# Editing a minibinder against an Hpt domain

The target is an Hpt (histidine phosphotransfer) domain-containing protein from Alphaproteobacteria, and the sequence here may be just one domain of it. Its binding site is mostly helical, with a hydrophobic patch bordered by charged residues.

Target: MTSESTWDESIVLDVAHLDGYTGGDTELAREVLKIFIDNAPSYLADLGDADCQSWRSSAHKLKGAARGIGAWRLARAAERAEFLGEPAANDDRRVAILKEMSARLEQLKERIQSF

Starting minibinder, 94 residues: MMEELRRVFREKLEGGGELTPEAIRELLRAAGAYMRYARDNGLMAPEVIHRTFKELLNLIVDARARAESGEDPRRALTAEKVERILDKLEAAEQ

A model of the two together, with the target as the first chain:
Amino acid sequence: MTSESTWDESIVLDVAHLDGYTGGDTELAREVLKIFIDNAPSYLADLGDADCQSWRSSAHKLKGAARGIGAWRLARAAERAEFLGEPAANDDRRVAILKEMSARLEQLKERIQSF
Amino acid sequence: MMEELRRVFREKLEGGGELTPEAIRELLRAAGAYMRYARDNGLMAPEVIHRTFKELLNLIVDARARAESGEDPRRALTAEKVERILDKLEAAEQ
Repeated sequence: MTSESTWDESIVLDVAHLDGYTGGDTELAREVLKIFIDNAPSYLADLGDADCQSWRSSAHKLKGAARGIGAWRLARAAERAEFLGEPAANDDRRVAILKEMSARLEQLKERIQSF
Repeated sequence: MMEELRRVFREKLEGGGELTPEAIRELLRAAGAYMRYARDNGLMAPEVIHRTFKELLNLIVDARARAESGEDPRRALTAEKVERILDKLEAAEQ
């Protein structure tokens, strides 16, 4: 039985989750989100450069970071990347999921601009 | 206010108990409160506040990410790293 997390994938950024995390401090929330956005290109680059043995752990790291801020849509894509396990460097599924994660990250960046 | 921030971090990191998601949230809020205090009271230049607190917030955010992933948050958020960062903040105070 395949078990995906129960996160609502349609949610780009769960503001209530973030609010609970920061105690309602909007300035702090913006700093936390800025940190995520500053780090996210590095997470994606690490995943794209991963050999088959490091792929799962690289995806796992991005999943954790996205979950931390309540970015459920991006977190689901990272979870799916993690589920590939140890894909070979030329596995077309790596290319497809990296493309999807990049698109979801851009959605998140746009949502954060209006935050 | 710096002494209180150090005390809060030490209690959570050196106490020997589990570093729970609730504890990490408390640390984040304490860091945020100090950041606001430093800005509101002119303790350091705005760019120093942003740069120096970014380092601390990165440790806390990484710890939260680890907790969300079932990993040990203490591997990211160590007392040694925190004390070093807080020393930098204190040194930057006017």

The structures and binding outcomes all come from computation, and none is measured.

The binder docks through helices 2 and 3. Its L28, L57 and V61 cover a patch formed by target Y21, T22, L28, V32 and I35. Each round edits the best design so far, called the parent.

## Round 1: M35R

With M35R installed, the binder is predicted to be superior. Binder M35, on helix 2, lies against target E31. Arginine keeps that packing and adds a salt bridge, which plausibly suits this acidic edge better than a neutral side chain. The edit enters the parent.

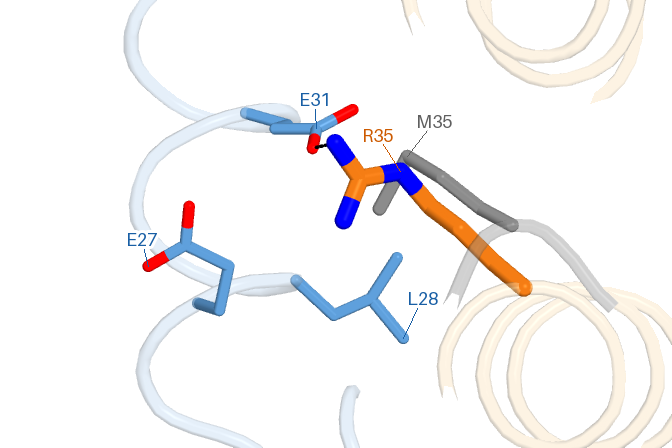
M35R near target E27, L28 and E31, with the old side chain gray, the new one orange and target residues blue. Only one of the repeated predictions is pictured each time, with dashes for its possible hydrogen bonds; a bond that most other predictions lack is treated as absent in the text.

## Round 2: R64L

Introduced into this binder, R64L is a neutral change for predicted binding. On helix 3, leucine rests on target Y21 as arginine does and also reaches target G68, while binder E68 gains a hydrogen bond to Y21. The positive charge seems dispensable, but the new contacts bring no clear benefit, so the parent stands.

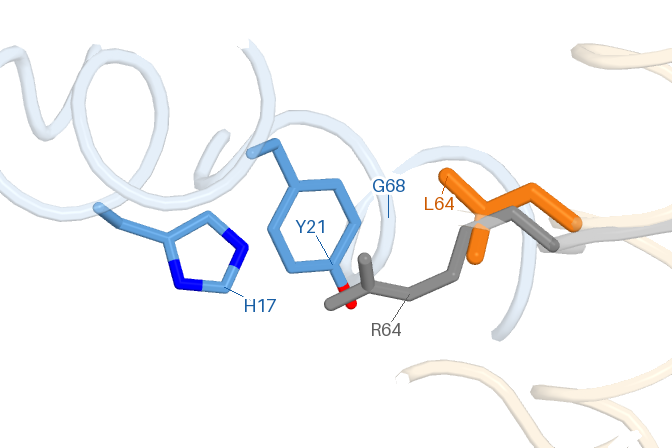
R64L with target H17, Y21 and G68.

## Round 3: L28A

The L28A variant is one to drop, with far worse predicted binding. Binder L28 extends from helix 2 to target Y21, T22, L28 and V32, whereas alanine reaches only Y21. Binder R25 and L57 pick up some packing, but probably too little to make up for a hollow in the hydrophobic core.

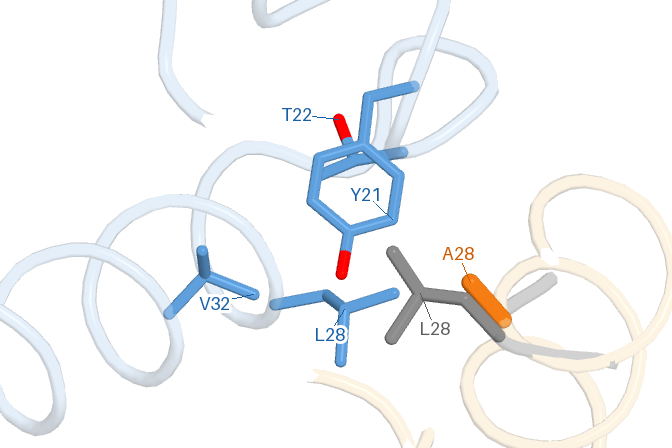
L28A with target Y21, T22, L28 and V32.

## Round 4: L28V and R35Y

Together, L28V and R35Y are strongly unfavorable for predicted binding. The complex has no reliable modelled arrangement, so there are no new contacts to read. Valine shortens the binder's core leucine, and tyrosine removes the charge that pairs with target E31. Either could be responsible, and neither is kept.

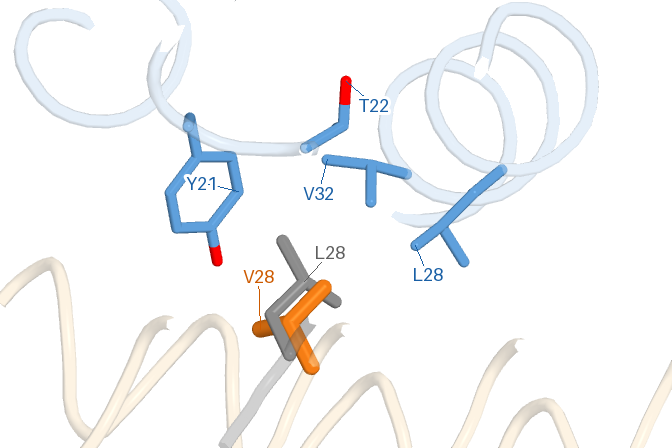
L28V with target Y21, T22, L28 and V32.

## Round 5: I24Y and S69T

Should I24Y and S69T be made, recognition of the target is expected to deteriorate sharply. Binder I24, on helix 2, only grazes target Y21, and tyrosine finds no consistent partner. On helix 3, threonine keeps serine's packing and backbone hydrogen bond with target H60.

Elsewhere, binder V61 loses target V32 and binder R36 stops packing on target D25, though binder K54 gains target I35. This may reflect a shifted fit, but it cannot be pinned on one edit. Both are discarded.

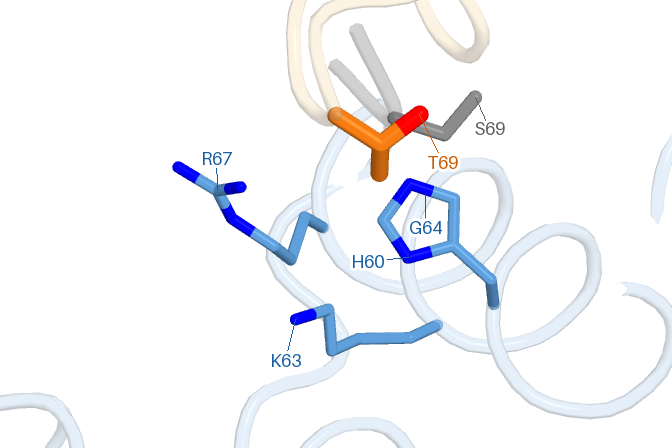
S69T with target H60, K63, G64 and R67.

## Round 6: K54R and R64M

As for K54R with R64M, the binder ends up with better predicted binding. Both sit on helix 3. Binder K54 forms a salt bridge with target D38, which arginine gives up for a faint contact with target I35. Methionine keeps position 64 against target Y21, and that tyrosine gains hydrogen bonds from binder E68 and, through its backbone, from binder R29.

A better fit around Y21 could explain the gain, although the E68 bond also appears with R64L, to no advantage. Neither edit is tested alone, so they enter the parent together.

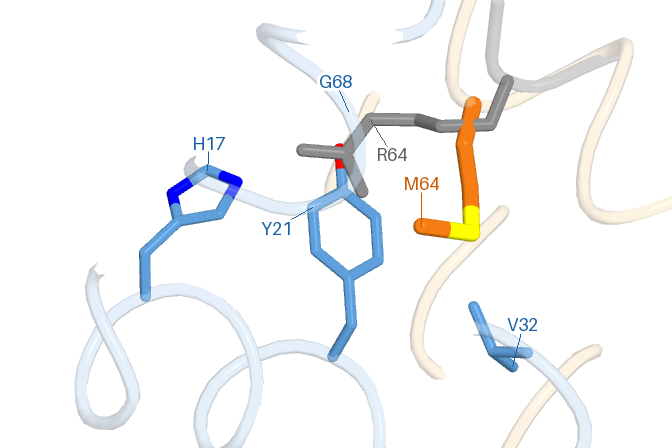
R64M with target H17, Y21, V32 and G68.

## Round 7: R39Q

With R39Q installed, the binder is predicted to be equivalent. Binder R39, on helix 2, pairs with target E27, while glutamine makes no lasting contact. The bridge may be worth little because binder R35 can also reach E27. The parent keeps R39.

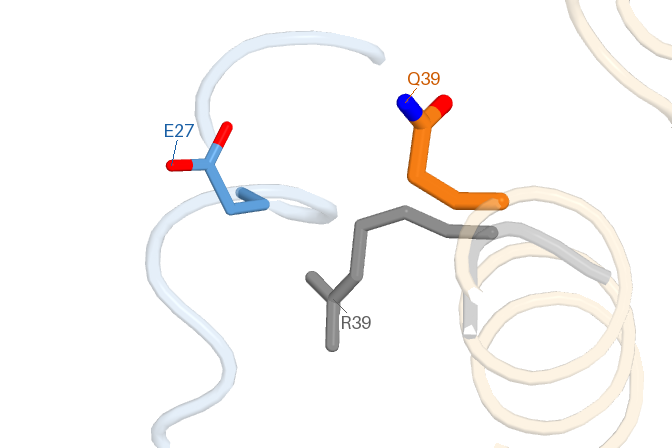
R39Q with target E27.

## Round 8: E68D

Introduced into this binder, E68D is a setback for predicted binding. Binder E68, late in helix 3, forms a salt bridge with target R67. Aspartate retains the packing and backbone hydrogen bond with R67 and the hydrogen bond to target Y21, but loses the bridge. It has the same charge and is one carbon shorter, so reach is the likely problem. Glutamate stays.

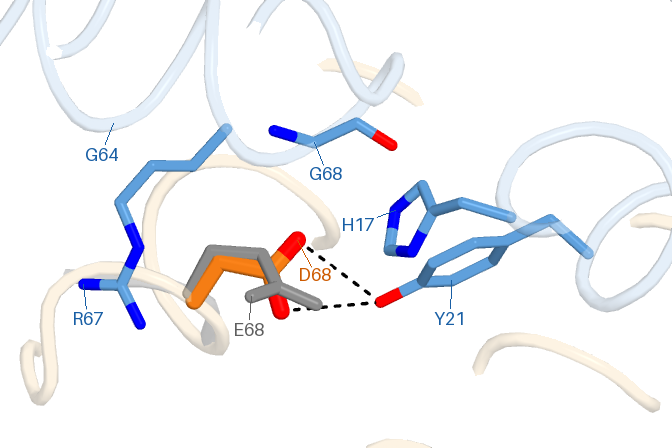
E68D with target H17, Y21, G64, R67 and G68.

## Round 9: L57K

The L57K variant is a drop, predicted to bind far worse. Binder L57, on helix 3, packs against target L28, E31 and I35. Lysine keeps L28 and forms a salt bridge with E31, but loses I35, and the hydrogen bonds from binder R29 and E68 to target Y21 disappear. The ion pair apparently cannot pay for putting a charge on the hydrophobic patch.

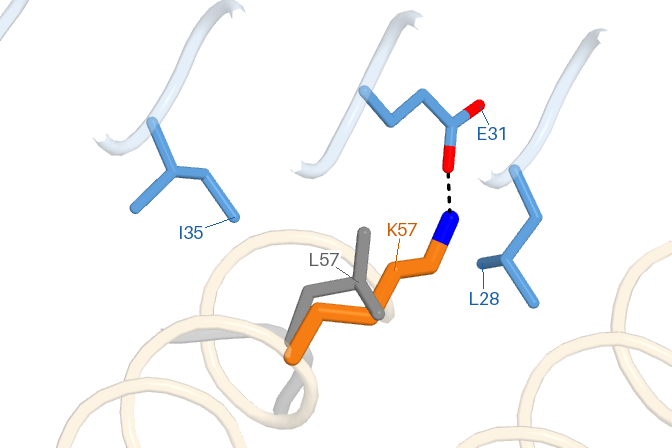
L57K with target L28, E31 and I35.

## Round 10: S69Y

S69Y is unfavorable for predicted binding to the target. Tyrosine preserves binder S69's contacts with target H60 and spreads onto target K61 and G64. The contacts do not explain the loss, though a bulky ring may be awkward to fit at this end of helix 3. The parent keeps serine.

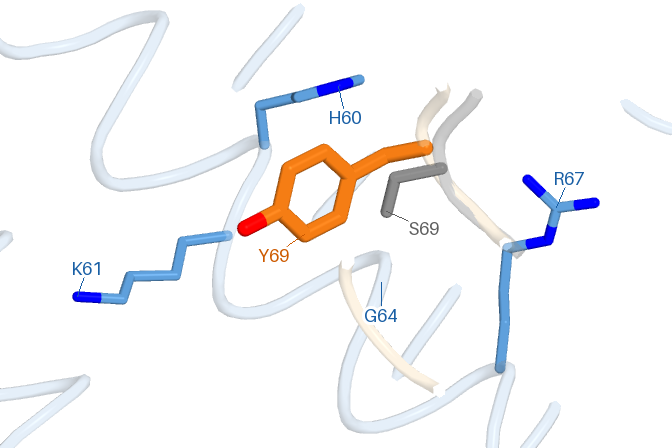
S69Y with target H60, K61, G64 and R67.

## Round 11: L28W

Should L28W be made, recognition of the target is predicted to deteriorate greatly. Tryptophan still touches target Y21 and V32 but loses target T22 and L28. Binder R29 loses its hydrogen bonds to the backbone of target G20 and Y21, and binder V61 loses V32. Since alanine also fares badly, the pocket seems to need leucine's size and shape. Leucine remains.

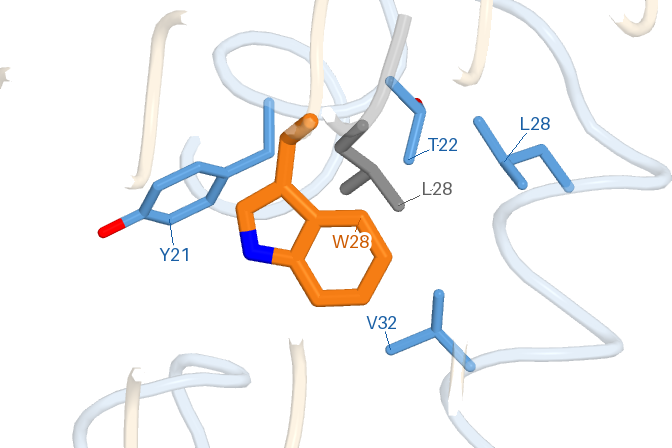
L28W with target Y21, T22, L28 and V32.

## Round 12: R25A

As for R25A, the binder ends up binding better in the prediction. Arginine and alanine both pack against target Y21 from helix 2, so the contacts offer no explanation. Perhaps alanine, which favors helices, supplies the useful packing without a long, flexible, charged chain to accommodate. The edit joins the parent.

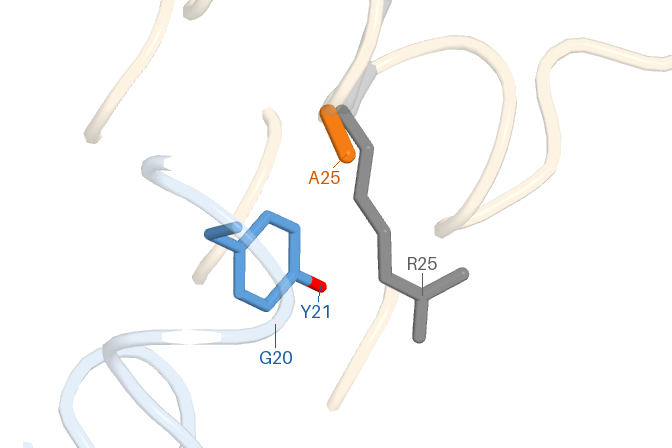
R25A with target G20 and Y21.

## Round 13: R35K

With R35K installed, the binder is expected to prove equivalent. In this parent, binder R35 bridges to target E27 and E31. Lysine lets go of E27 but keeps the packing and salt bridge with E31, suggesting that a positive charge near E31 is what counts. The parent retains arginine.

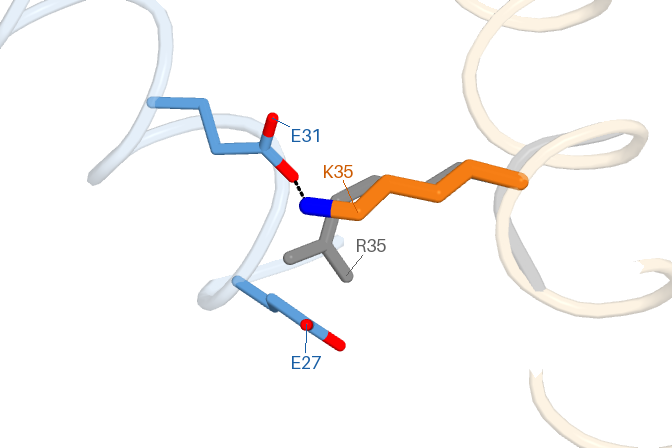
R35K with target E27 and E31.

## Round 14: R36Y

Introduced into this binder, R36Y is neutral for predicted binding. Binder R36, on helix 2, forms a salt bridge with D25 in a target loop. Tyrosine hydrogen-bonds to D25 instead and lies against it and target E27, while binder R35 stops packing on target E31. The exchanges seem to balance, and the parent is unchanged.

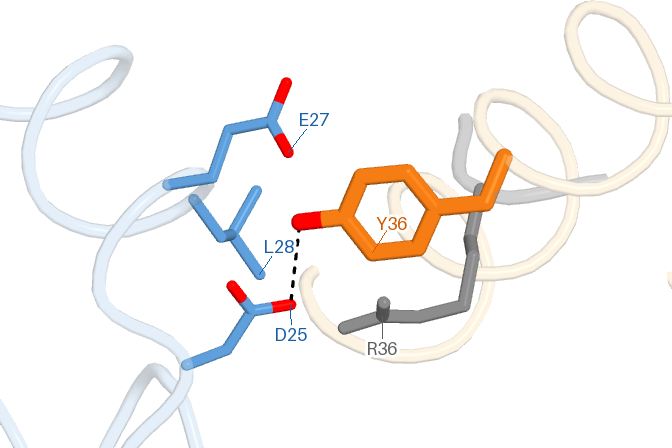
R36Y with target D25, E27 and L28.

## Round 15: A25W and E68W

The A25W and E68W variant is a drop, with much worse predicted binding. Binder W25 touches target Y21 as alanine does. Binder W68 packs against target G64, R67 and G68, but gives up glutamate's salt bridge to R67 and hydrogen bond to Y21. Binder L28 also loses target T22.

The missing bridge echoes E68D, though bulk at either position could contribute, and the two edits cannot be separated.

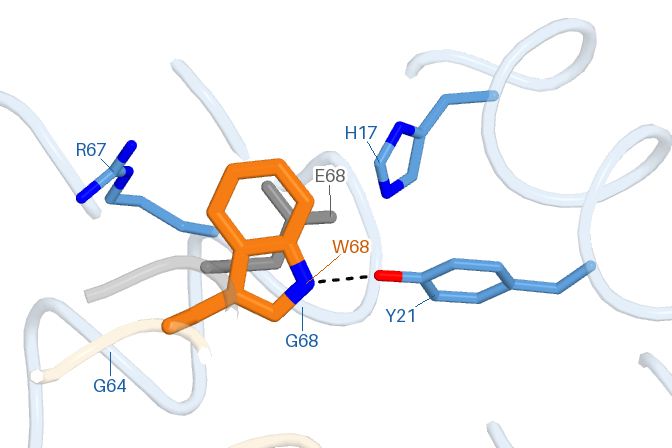
E68W with target H17, Y21, G64, R67 and G68.

## Round 16: P21G

P21G has no appreciable effect on predicted binding to the target. Proline and glycine at this helix 2 position both just brush target Y21, so there is probably little interaction to gain or lose. The parent keeps proline.

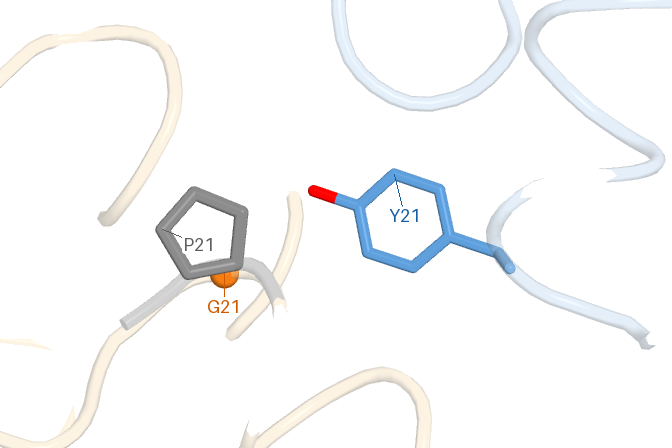
P21G with target Y21.

## The resulting design

The best design is the round 12 parent, carrying R25A, M35R, K54R and R64M. Its modelled interface is confident, and it is predicted to bind far better than the start.

Final sequence: MMEELRRVFREKLEGGGELTPEAIAELLRAAGAYRRYARDNGLMAPEVIHRTFRELLNLIVDAMARAESGEDPRRALTAEKVERILDKLEAAEQ

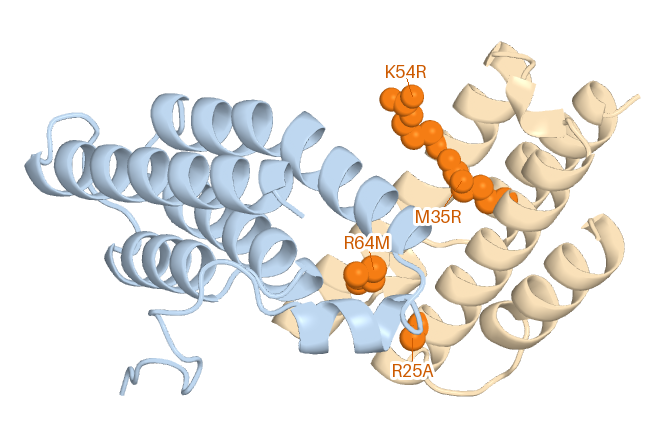
The whole final complex, with the target pale blue, the binder pale orange and side chains that differ from the start as orange spheres.

## What this target wants

The predictions favor a closely fitted hydrophobic core, with binder L28 against target Y21, T22, L28 and V32, and binder L57 against target L28 and I35. Binder V61 and R29 support this region through packing and backbone hydrogen bonds, though neither is edited directly.

Around the core, they favor arginine or lysine at binder position 35 for target E31, glutamate at 68 to reach target R67, and a small alanine at 25 beside target Y21. Binder R54 and M64 are favored as a pair, even though R54 ends up near the like-charged target K34. Binder positions 21, 36 and 39 tolerate the replacements tried.

The changes the predictions disfavor are shrinking or enlarging binder L28, putting lysine at 57, shortening E68 and placing tyrosine at 69. An added contact or salt bridge does not by itself improve predicted binding, particularly when it comes at the expense of the core.